# Mutating an antibody Fv against the copper chaperone CopZ

The binder covers a helix and the neighboring strand of CopZ, a copper chaperone from Gammaproteobacteria. This surface mixes hydrophobic side chains with polar groups and exposed backbone. Every structure and binding effect described here is predicted by computation, not measured.

Target: MSSLQFNVQQMTCNNCVKHVTEALMAVAGVTDVQVSLEDSKVTVAGSADSAALISALDAAGYPAAAAGAHAGHTTCCGGCS

Starting Fv: VH: QVQLVQSGAEVKKPGSSVKVSCKASGGSFGGSKVSWVRQAPGQGLEWMGWINPVLGLINYAQKFQGRVIITADESSNTAYMELNSLKSEDTAVYYCAKHELILERGIGYTAVYVMDIWGQGTMVTVSS VL: DIVLTQTPLSLPVSLGDQASISCRSSQSLVNSSGNNLLHWYLQKPGQSPKLLIYKASDRFSGVPDRFSGSGSGTDFTLKISRVEAEDLGVYFCSQGLDNSVYTFGAGTKLELK

Computed backbone of the complex, before any changes:
């Protein structure tokens, strides 16, 4: 399975990286986590759902959103806003 | 530093059950997995399963599925392993081990979990 | 399940010898980050296992530099450059590649001739 990438807020130090990693690795189906503190991004390998990962990060105090993708289906009506 | 202190040795009859405790002292389990690993006399290490006490998530090795029950009491910092329908081949030392995250800086951060902190072991002898 | 095959199962040595222990995995232990998730433990007589090497080649804190690990993918080696009495015991390789199921090799007993 491919990986998912997220922009993660509030991640400012090594201890934050540890907490983010622990929160993500606890989600069923997660096999690996890579964290870029400089880019405020995480990459998650495995089969876990994006929503479950965002929820785990949020519960741990690290609001997150899918990286590099606009949720295209949220505007699936061809330019409605 | 966290230490894992296990309950004392037990002698059991075939067909009975055993429940071994593993208490975190000088700290807590945190959000870490706690594994149970056994070692029959003169044999190697055999992973039985783990629990994440904070999240209540559990996974069992397939060999023990249906016979092992792993639980935790977060308020007392104690994990438990119960093995049912004991047989003589279940005679072993049973260890609990806390997983530890090792963070390493490279291109970004990468993380490796290892079983770093082990309890002293609990001898369970199954004999008629 | 990933099977780890250790050779030899028993390794008689004299103090001061170099020792070499092999661990072969039934499938690659490289994770998505490119790390080899193969770890080595030592269990001294009467003691719980203790971590020696993680990620195939990284020494854990306090482990003497006479211990070295190498290898990648499916084939891994632990070497002891000069065996000391405190090194005697059983060495296990271990893996947890999927963060869910964990396995150990059968162990290699390092013992005096």
């Amino acid at each position: 399975m491919s990986s998912l990438q997220f922009n993660v807020q509030q991640m400012t130090c090594n201890n934050c990286v540890k907490h983010v990693t622990e929160a993500l690795m606890a989600v069923a189906g997660v096999t690996d986590v890579q964290v870029s503190l400089e880019d405020s991004k995480v990459t998650v390998a495995g089969s876990a759902d994006s929503a479950a990962l965002i929820s785990a990060l949020d519960a741990a105090g690290y609001p997150a959103a899918a990286a590099g993708a606009h949720a295209g289906h949220t505007t699936c009506c061809g330019g409605c806003s | 530093q966290v230490q894992l202190v296990q309950s004392g040795a037990e002698v059991k009859k075939p067909g009975s059950s055993v429940k071994v405790s593993c208490k975190a002292s000088g700290g807590s389990f945190g959000g870490s997995k706690v594994s149970w690993v056994r070692q029959a006399p003169g044999q190697g290490l055999e992973w039985m399963g783990w629990i994440n006490p904070v999240l209540g998530l559990i996974n069992y090795a397939q060999k023990f599925q249906g016979r092992v029950i792993i639980t935790a009491d977060e308020s007392s910092n104690t994990a438990y392993m119960e093995l049912n329908s004991l047989k003589s081949e279940d005679t072993a030392v049973y260890y609990c081990a806390k997983h530890e995250l090792i963070l390493e800086r490279g291109i970004g951060y990468t993380a490796v979990y290892v079983m770093d902190i082990w309890g002293q072991g609990t001898m369970v002898t199954v004999s008629s | 399940d990933i099977v780890l095959t250790q050779t030899p199962l028993s390794l008689p040595v004299s103090l001061g010898d170099q020792a070499s222990i092999s661990c072969r995995s039934s499938q690659s232990l490289v994770n998505s980050s490119g790390n080899n998730l193969l770890h080595w433990y030592l269990q001294k007589p009467g003691q719980s296992p203790k971590l020696l090497i993680y990620k195939a080649s990284d020494r854990f804190s306090g482990v003497p530099d006479r211990f070295s690990g190498s290898g990648s993918g499916t084939d891994f080696t632990l070497k002891i450059s000069r065996v000391e009495a405190e090194d005697l015991g059983v060495y296990f390789c271990s893996q947890g590649l999927d963060n869910s199921v964990y396995t150990f090799g059968a162990g290699t007993k390092l013992e005096l001739k």

Numbering is sequential along each chain rather than by an antibody scheme. Binder residues are labelled heavy or light, and all others belong to the target. Initially, heavy CDR-H3 lies against N14, V17, K18, T21, M25 and V35, while light CDR-L1 hydrogen-bonds to D32. Each variant is compared with the parent sequence, meaning the best design so far.

## Heavy L101→R and light D98→N

Heavy L101→R with light D98→N is predicted to destabilize the complex severely. The leucine rests on K18 and T21, so arginine may bring unwelcome positive charge beside the lysine. The aspartate only grazes V30 and T31. No reliable pose emerges, leaving the new contacts unknown.

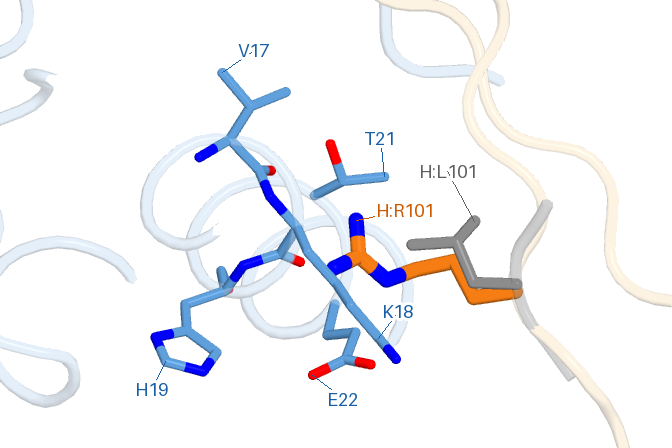
Heavy L101→R overlaid on the parent pose near K18, T21 and E22, with the old side chain gray, the new one orange and target residues blue. Each close-up shows one of several predicted models, with close polar atoms joined by dashes; only those that persist from model to model count as bonds in the text.

## Heavy Y109→S and light L97→V

For heavy Y109→S with light L97→V, predicted affinity is lower. The tyrosine hydrogen-bonds to N14, packs against N14, V17 and V35, and pairs backbones with V35, whereas the leucine merely brushes T31. Docking becomes uncertain, plausibly because serine cannot cover the two valines.

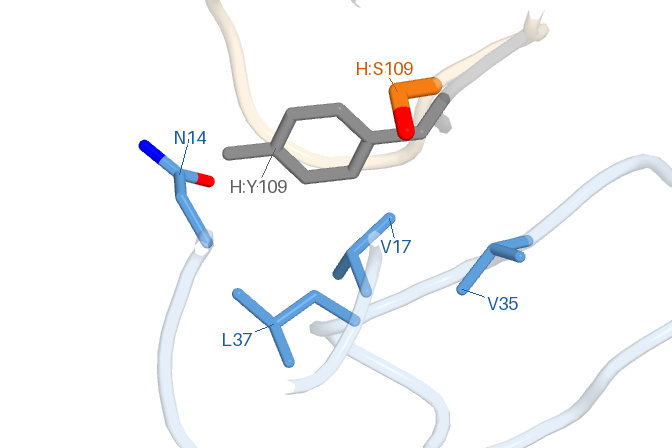
Heavy Y109→S beside N14, V17 and V35.

## Heavy Y109→K and heavy Y113→F

Heavy Y109→K plus heavy Y113→F is computed to be highly unfavorable. Lysine replaces a broad ring with a flexible, charged chain at a hydrophobic patch. Phenylalanine keeps the ring that meets M25 and seems the milder change, though the variant has no dependable pose to confirm that.

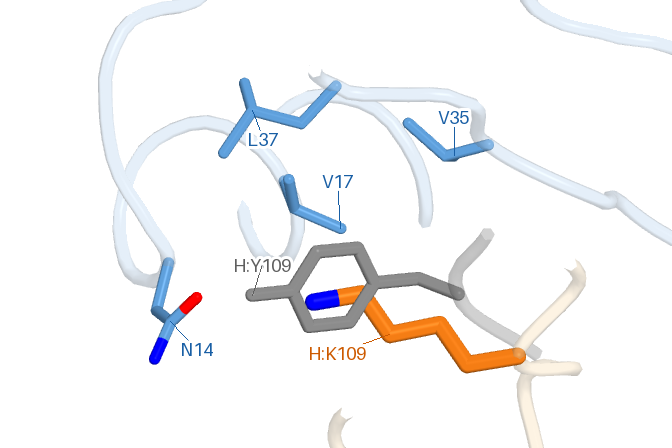
Heavy Y109→K overlaid on the parent pose near N14, V17 and V35.

## Heavy L55→I and heavy Y109→G

The predicted effect of heavy L55→I and heavy Y109→G is strongly negative. Isoleucine reshapes a small contact with A26, while glycine removes the entire side chain over V17 and V35. Lost packing and a floppier loop could explain the unresolved binding mode.

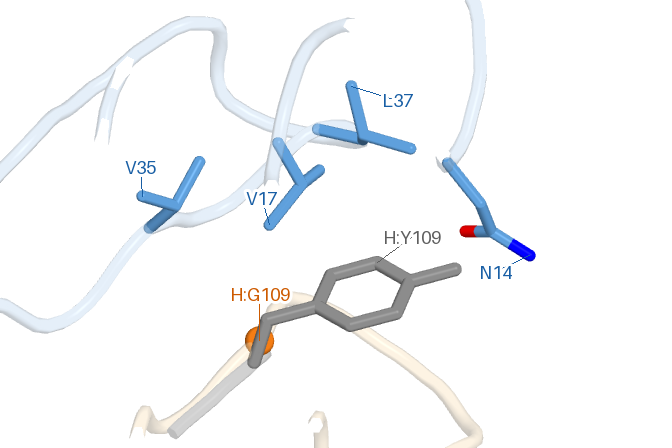
Heavy Y109→G next to N14, V17 and V35.

## Light N31→D and light L97→Q

Light N31→D with light L97→Q is expected to hurt badly, and the Fv has no clear placement. The asparagine donates a hydrogen bond to D32. Aspartate would substitute a like charge for that donor, a likelier problem than glutamine at the fringe near T31.

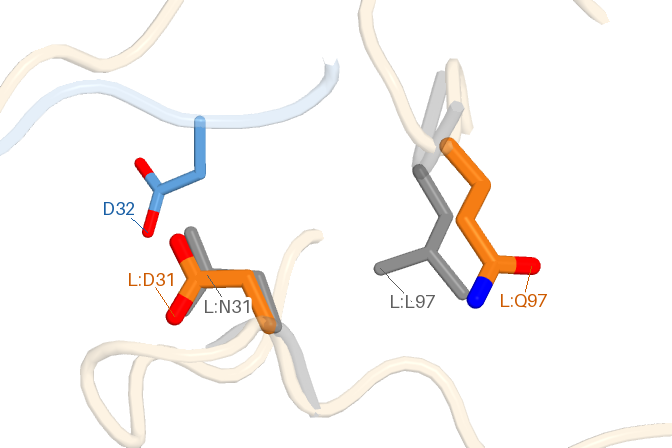
Light N31→D and light L97→Q overlaid on the parent pose, with D32.

## Light N31→D and light S32→L

Pairing light N31→D with light S32→L makes predicted affinity much lower. Both original residues hydrogen-bond to D32, and neither new side chain is a donor. The uncertain docking fits a carboxylate deprived of its partners.

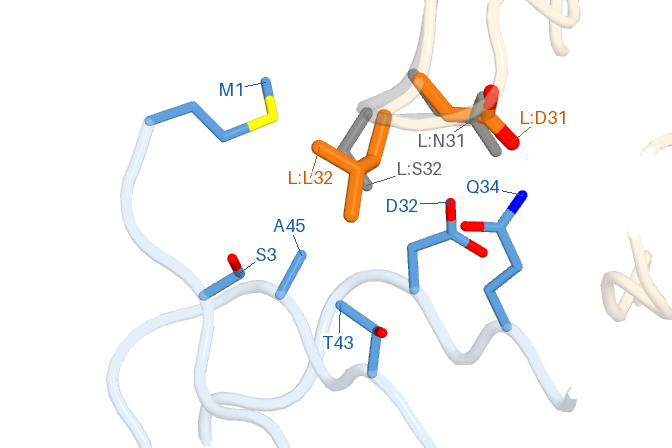
Light S32→L and light N31→D around D32 and Q34.

## Heavy A111→V and heavy Y113→W

Together, heavy A111→V and heavy Y113→W are predicted to destabilize the complex greatly. The alanine lies just within reach of T21, D32 and V33, and the tyrosine sits on M25. Enlarging both may crowd the interface, but no trustworthy structure shows a clash.

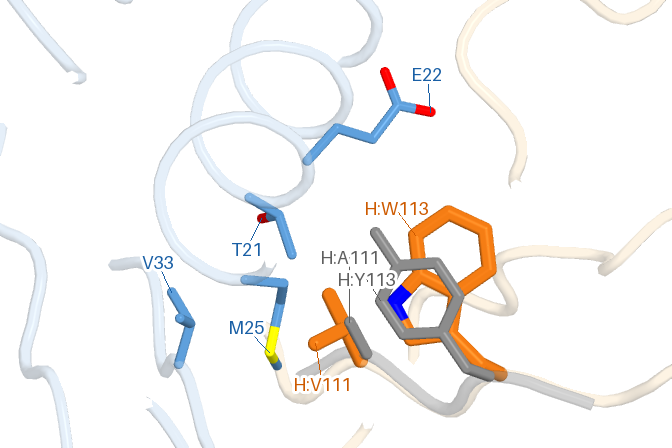
Heavy A111→V and heavy Y113→W near T21, M25 and V33.

## Light N31→Y and light D98→N

With light N31→Y and light D98→N, the predicted effect is sharply negative and the pose is undetermined. Tyrosine can donate a hydrogen bond, but probably reaches too far to replace asparagine at D32. The change beside V30 and T31 may also contribute.

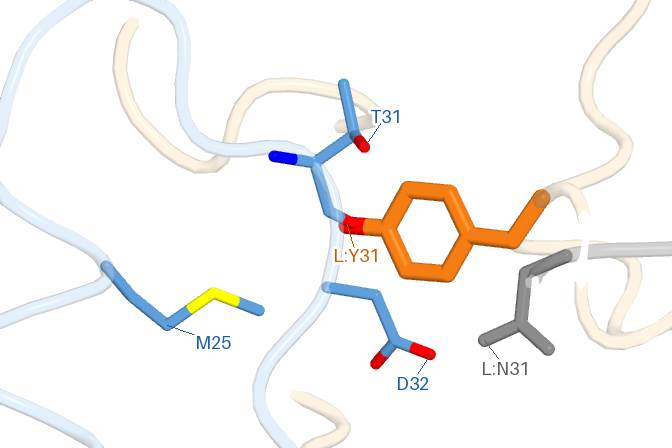
Light N31→Y near M25, T31 and D32.

## Heavy Y109→P and light N99→S

Heavy Y109→P with light N99→S is computed to be unfavorable. Proline lacks both the aromatic ring and a backbone NH for pairing with V35. Serine shortens a residue that hydrogen-bonds to the M25 and V30 backbones. Without a settled pose, either could be responsible.

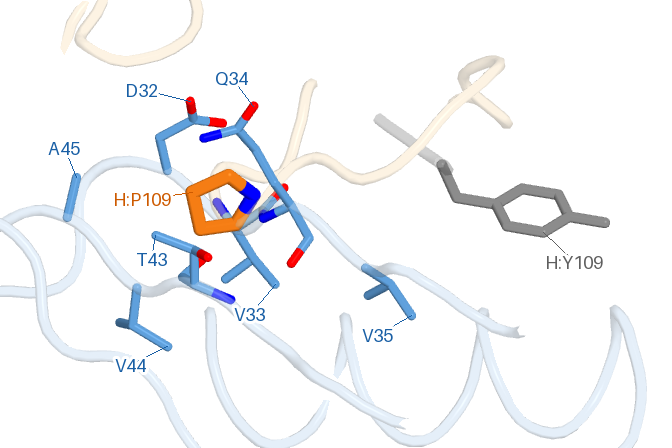
Heavy Y109→P overlaid on the parent pose, with V33, Q34 and V35.

## Heavy L103→E and heavy Y109→T

Predicted affinity is far lower with heavy L103→E and heavy Y109→T. The leucine lies against V17 and K18. Glutamate could in principle pair with that lysine, but both mutations remove hydrophobic cover from V17, which may be why no convincing complex forms.

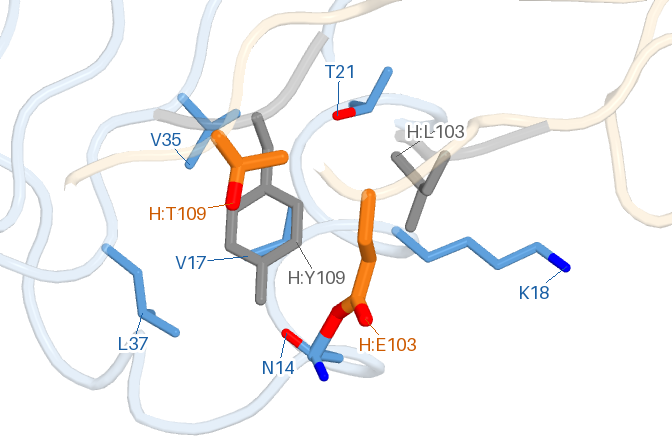
Heavy Y109→T and heavy L103→E around V17, K18 and V35.

## Heavy Y109→W and light S32→K

Heavy Y109→W combined with light S32→K is expected to hurt considerably. Tryptophan keeps an aromatic surface but drops the hydroxyl near N14. Lysine complements the charge of D32, yet is much longer than the serine bonded there. The model gives no firm arrangement to separate these effects.

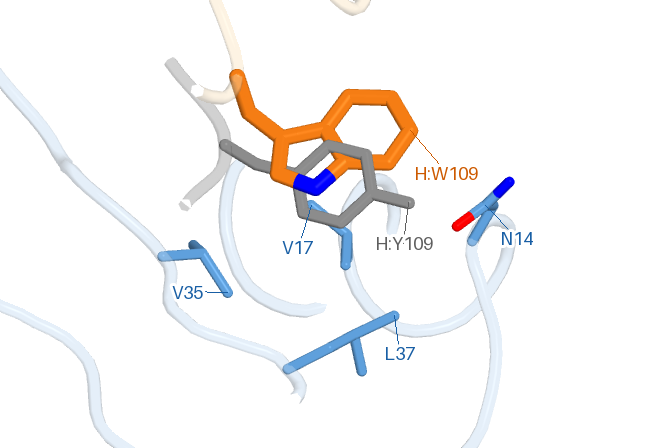
Heavy Y109→W facing N14, V17 and V35.

## Heavy R105→Q and light S32→R

The combination of heavy R105→Q and light S32→R is computed to be very unfavorable, with docking left ambiguous. Heavy R105 has no consistent target contact, so suspicion falls on losing the serine's bond to D32. Opposite charge may not compensate for a poor fit.

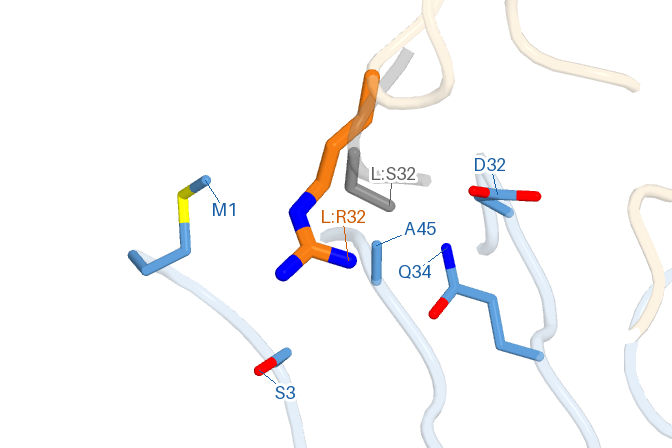
Light S32→R near D32 and Q34.

## Heavy N52→M and heavy T110→Y

Heavy N52→M plus heavy T110→Y has a negative predicted effect. The asparagine only skims A26, and the threonine skims V33 and Q34. Both replacements are larger, but these faint contacts do not explain why the pose becomes unreliable.

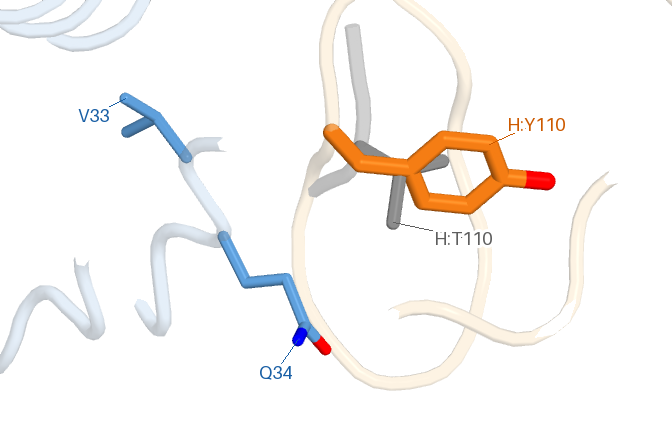
Heavy T110→Y beside V33 and Q34.

## Heavy R105→N and light S33→R

Heavy R105→N with light S33→R is predicted to destabilize the complex substantially. The heavy position has no lasting contact, but the serine bonds to D32 through both side chain and backbone and leans on Q34. Arginine may be too bulky there, though its placement is unresolved.

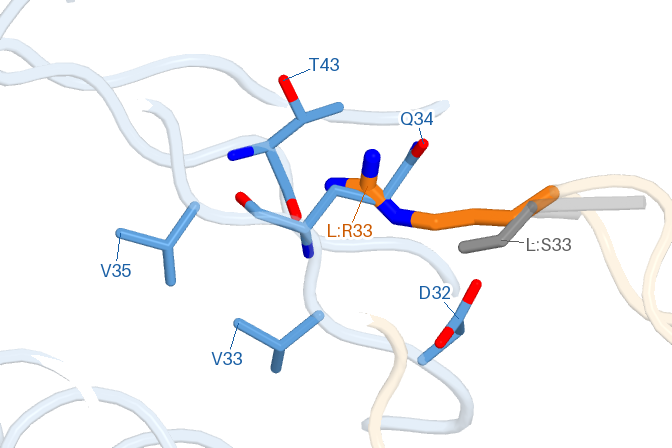
Light S33→R overlaid on the parent pose near D32 and Q34.

## Heavy I58→T and heavy Y109→W

For heavy I58→T with heavy Y109→W, predicted affinity is higher. Tryptophan gives up the hydrogen bond to N14 but preserves packing on N14, V17 and V35 and the backbone pairing with V35. Its wider ring may cover the patch better. Heavy position 58 has no regular contact before or after, although it could act indirectly.

In hindsight, light S32→K looks like the liability in the earlier tryptophan variant. Both new mutations enter the parent sequence.

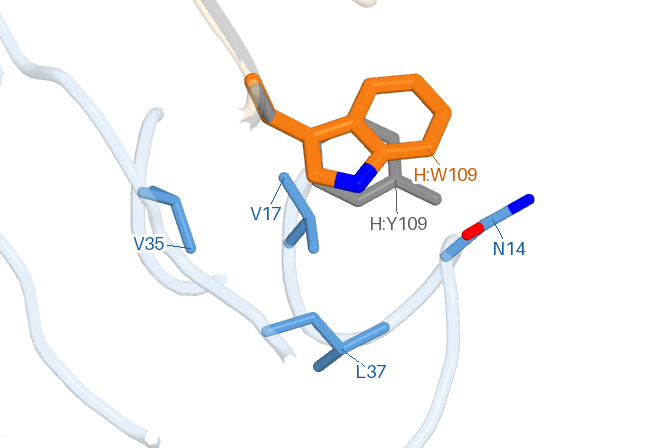
Heavy Y109→W against N14, V17 and V35.

## Heavy L55→R and heavy G108→T

Heavy L55→R with heavy G108→T is expected to help. The glycine hardly reaches V35, whereas threonine hydrogen-bonds to Q34, a plausible source of the gain. Arginine touches A26 more lightly than leucine does, and light N99 loses its packing and hydrogen bond with M25. The pair is carried forward despite those losses.

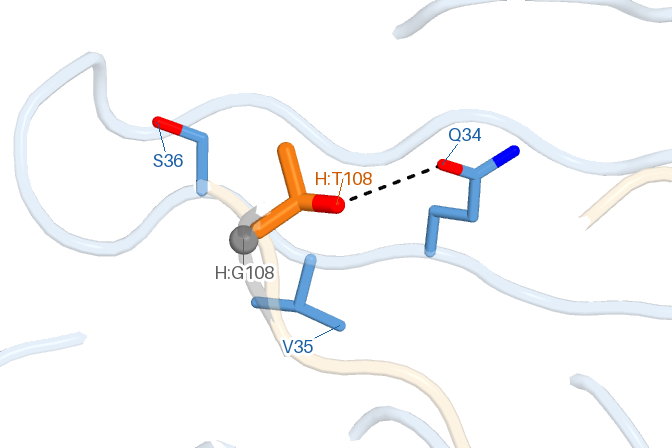
Heavy G108→T alongside Q34, V35 and S36.

## Heavy T108→R and heavy Y113→L

The predicted effect of heavy T108→R and heavy Y113→L is positive. Arginine trades the Q34 hydrogen bond for glancing contacts with Q5, Q34, V35 and T43. Leucine still packs against M25, and light N99 regains its bond to the M25 backbone. The smaller side chain may let this region settle, but neither mutation is tested alone. Both join the parent sequence.

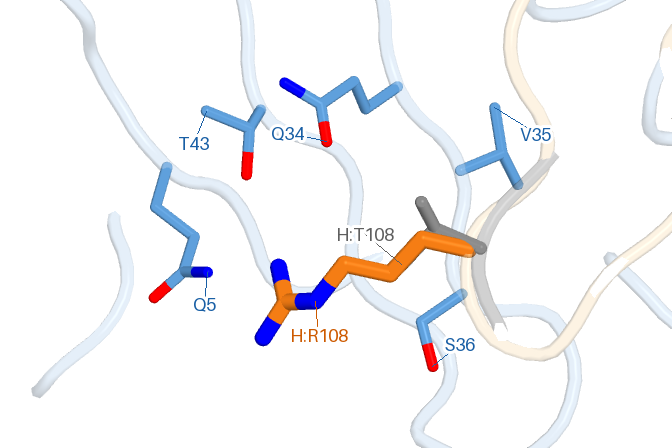
Heavy T108→R near Q5, Q34, V35 and T43.

## Heavy T110→I and light N99→S

Adding heavy T110→I and light N99→S makes predicted affinity much lower. Isoleucine, like threonine, only brushes V33 and Q34. Serine keeps the bonds to the M25 and V30 backbones, adds backbone pairing with V30, and packs against M25 instead of T31.

Elsewhere, heavy K33 gains a bond to the M25 backbone and heavy W50 and heavy N52 meet A26, while heavy L57 leaves A28 and light S33 stops packing on Q34. This suggests a shifted interface, but does not readily explain so large a decline. The parent sequence stays.

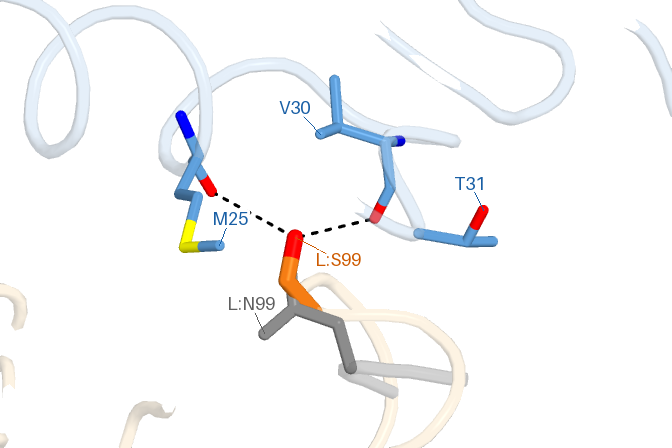
Light N99→S beside M25, V30 and T31.

## The resulting Fv

The best design overall carries heavy L55→R, I58→T, G108→R, Y109→W and Y113→L, with the light chain unchanged. Its predicted affinity is far higher than the starting design's, and its interface is modelled with confidence.

Final Fv: VH: QVQLVQSGAEVKKPGSSVKVSCKASGGSFGGSKVSWVRQAPGQGLEWMGWINPVRGLTNYAQKFQGRVIITADESSNTAYMELNSLKSEDTAVYYCAKHELILERGIRWTAVLVMDIWGQGTMVTVSS VL: DIVLTQTPLSLPVSLGDQASISCRSSQSLVNSSGNNLLHWYLQKPGQSPKLLIYKASDRFSGVPDRFSGSGSGTDFTLKISRVEAEDLGVYFCSQGLDNSVYTFGAGTKLELK

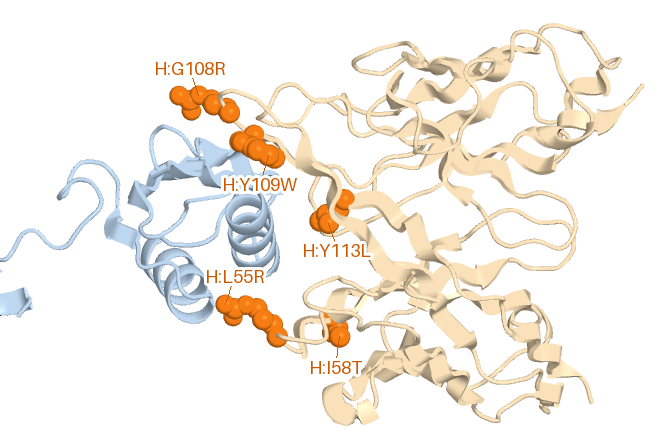
The final complex, with the target pale blue, the binder pale orange and side chains that differ from the start as orange spheres.

## What CopZ wants from a binder

Because the mutations come in pairs, preferences at single positions are inferences. The predictions favor a large aromatic at heavy 109, covering N14, V17 and V35 while pairing backbones with V35. Around it, leucines at heavy 101, 103 and 113 supply hydrophobic contact with T21, V17, K18 and M25, and heavy L57 rests on A28. The edge positions heavy 55 and 108 accept arginine.

On the polar side, the predictions favor compact hydrogen-bond donors: light N31, light S32 and light S33 around D32, and light N99 against the M25 and V30 backbones.

They disfavor small or charged residues at heavy 109, charges at heavy 101 or 103, and added bulk at heavy 110 or at heavy 111 and 113 together. Near D32, they argue against acidic or bulky replacements, even lysine and arginine, whose charge looks complementary.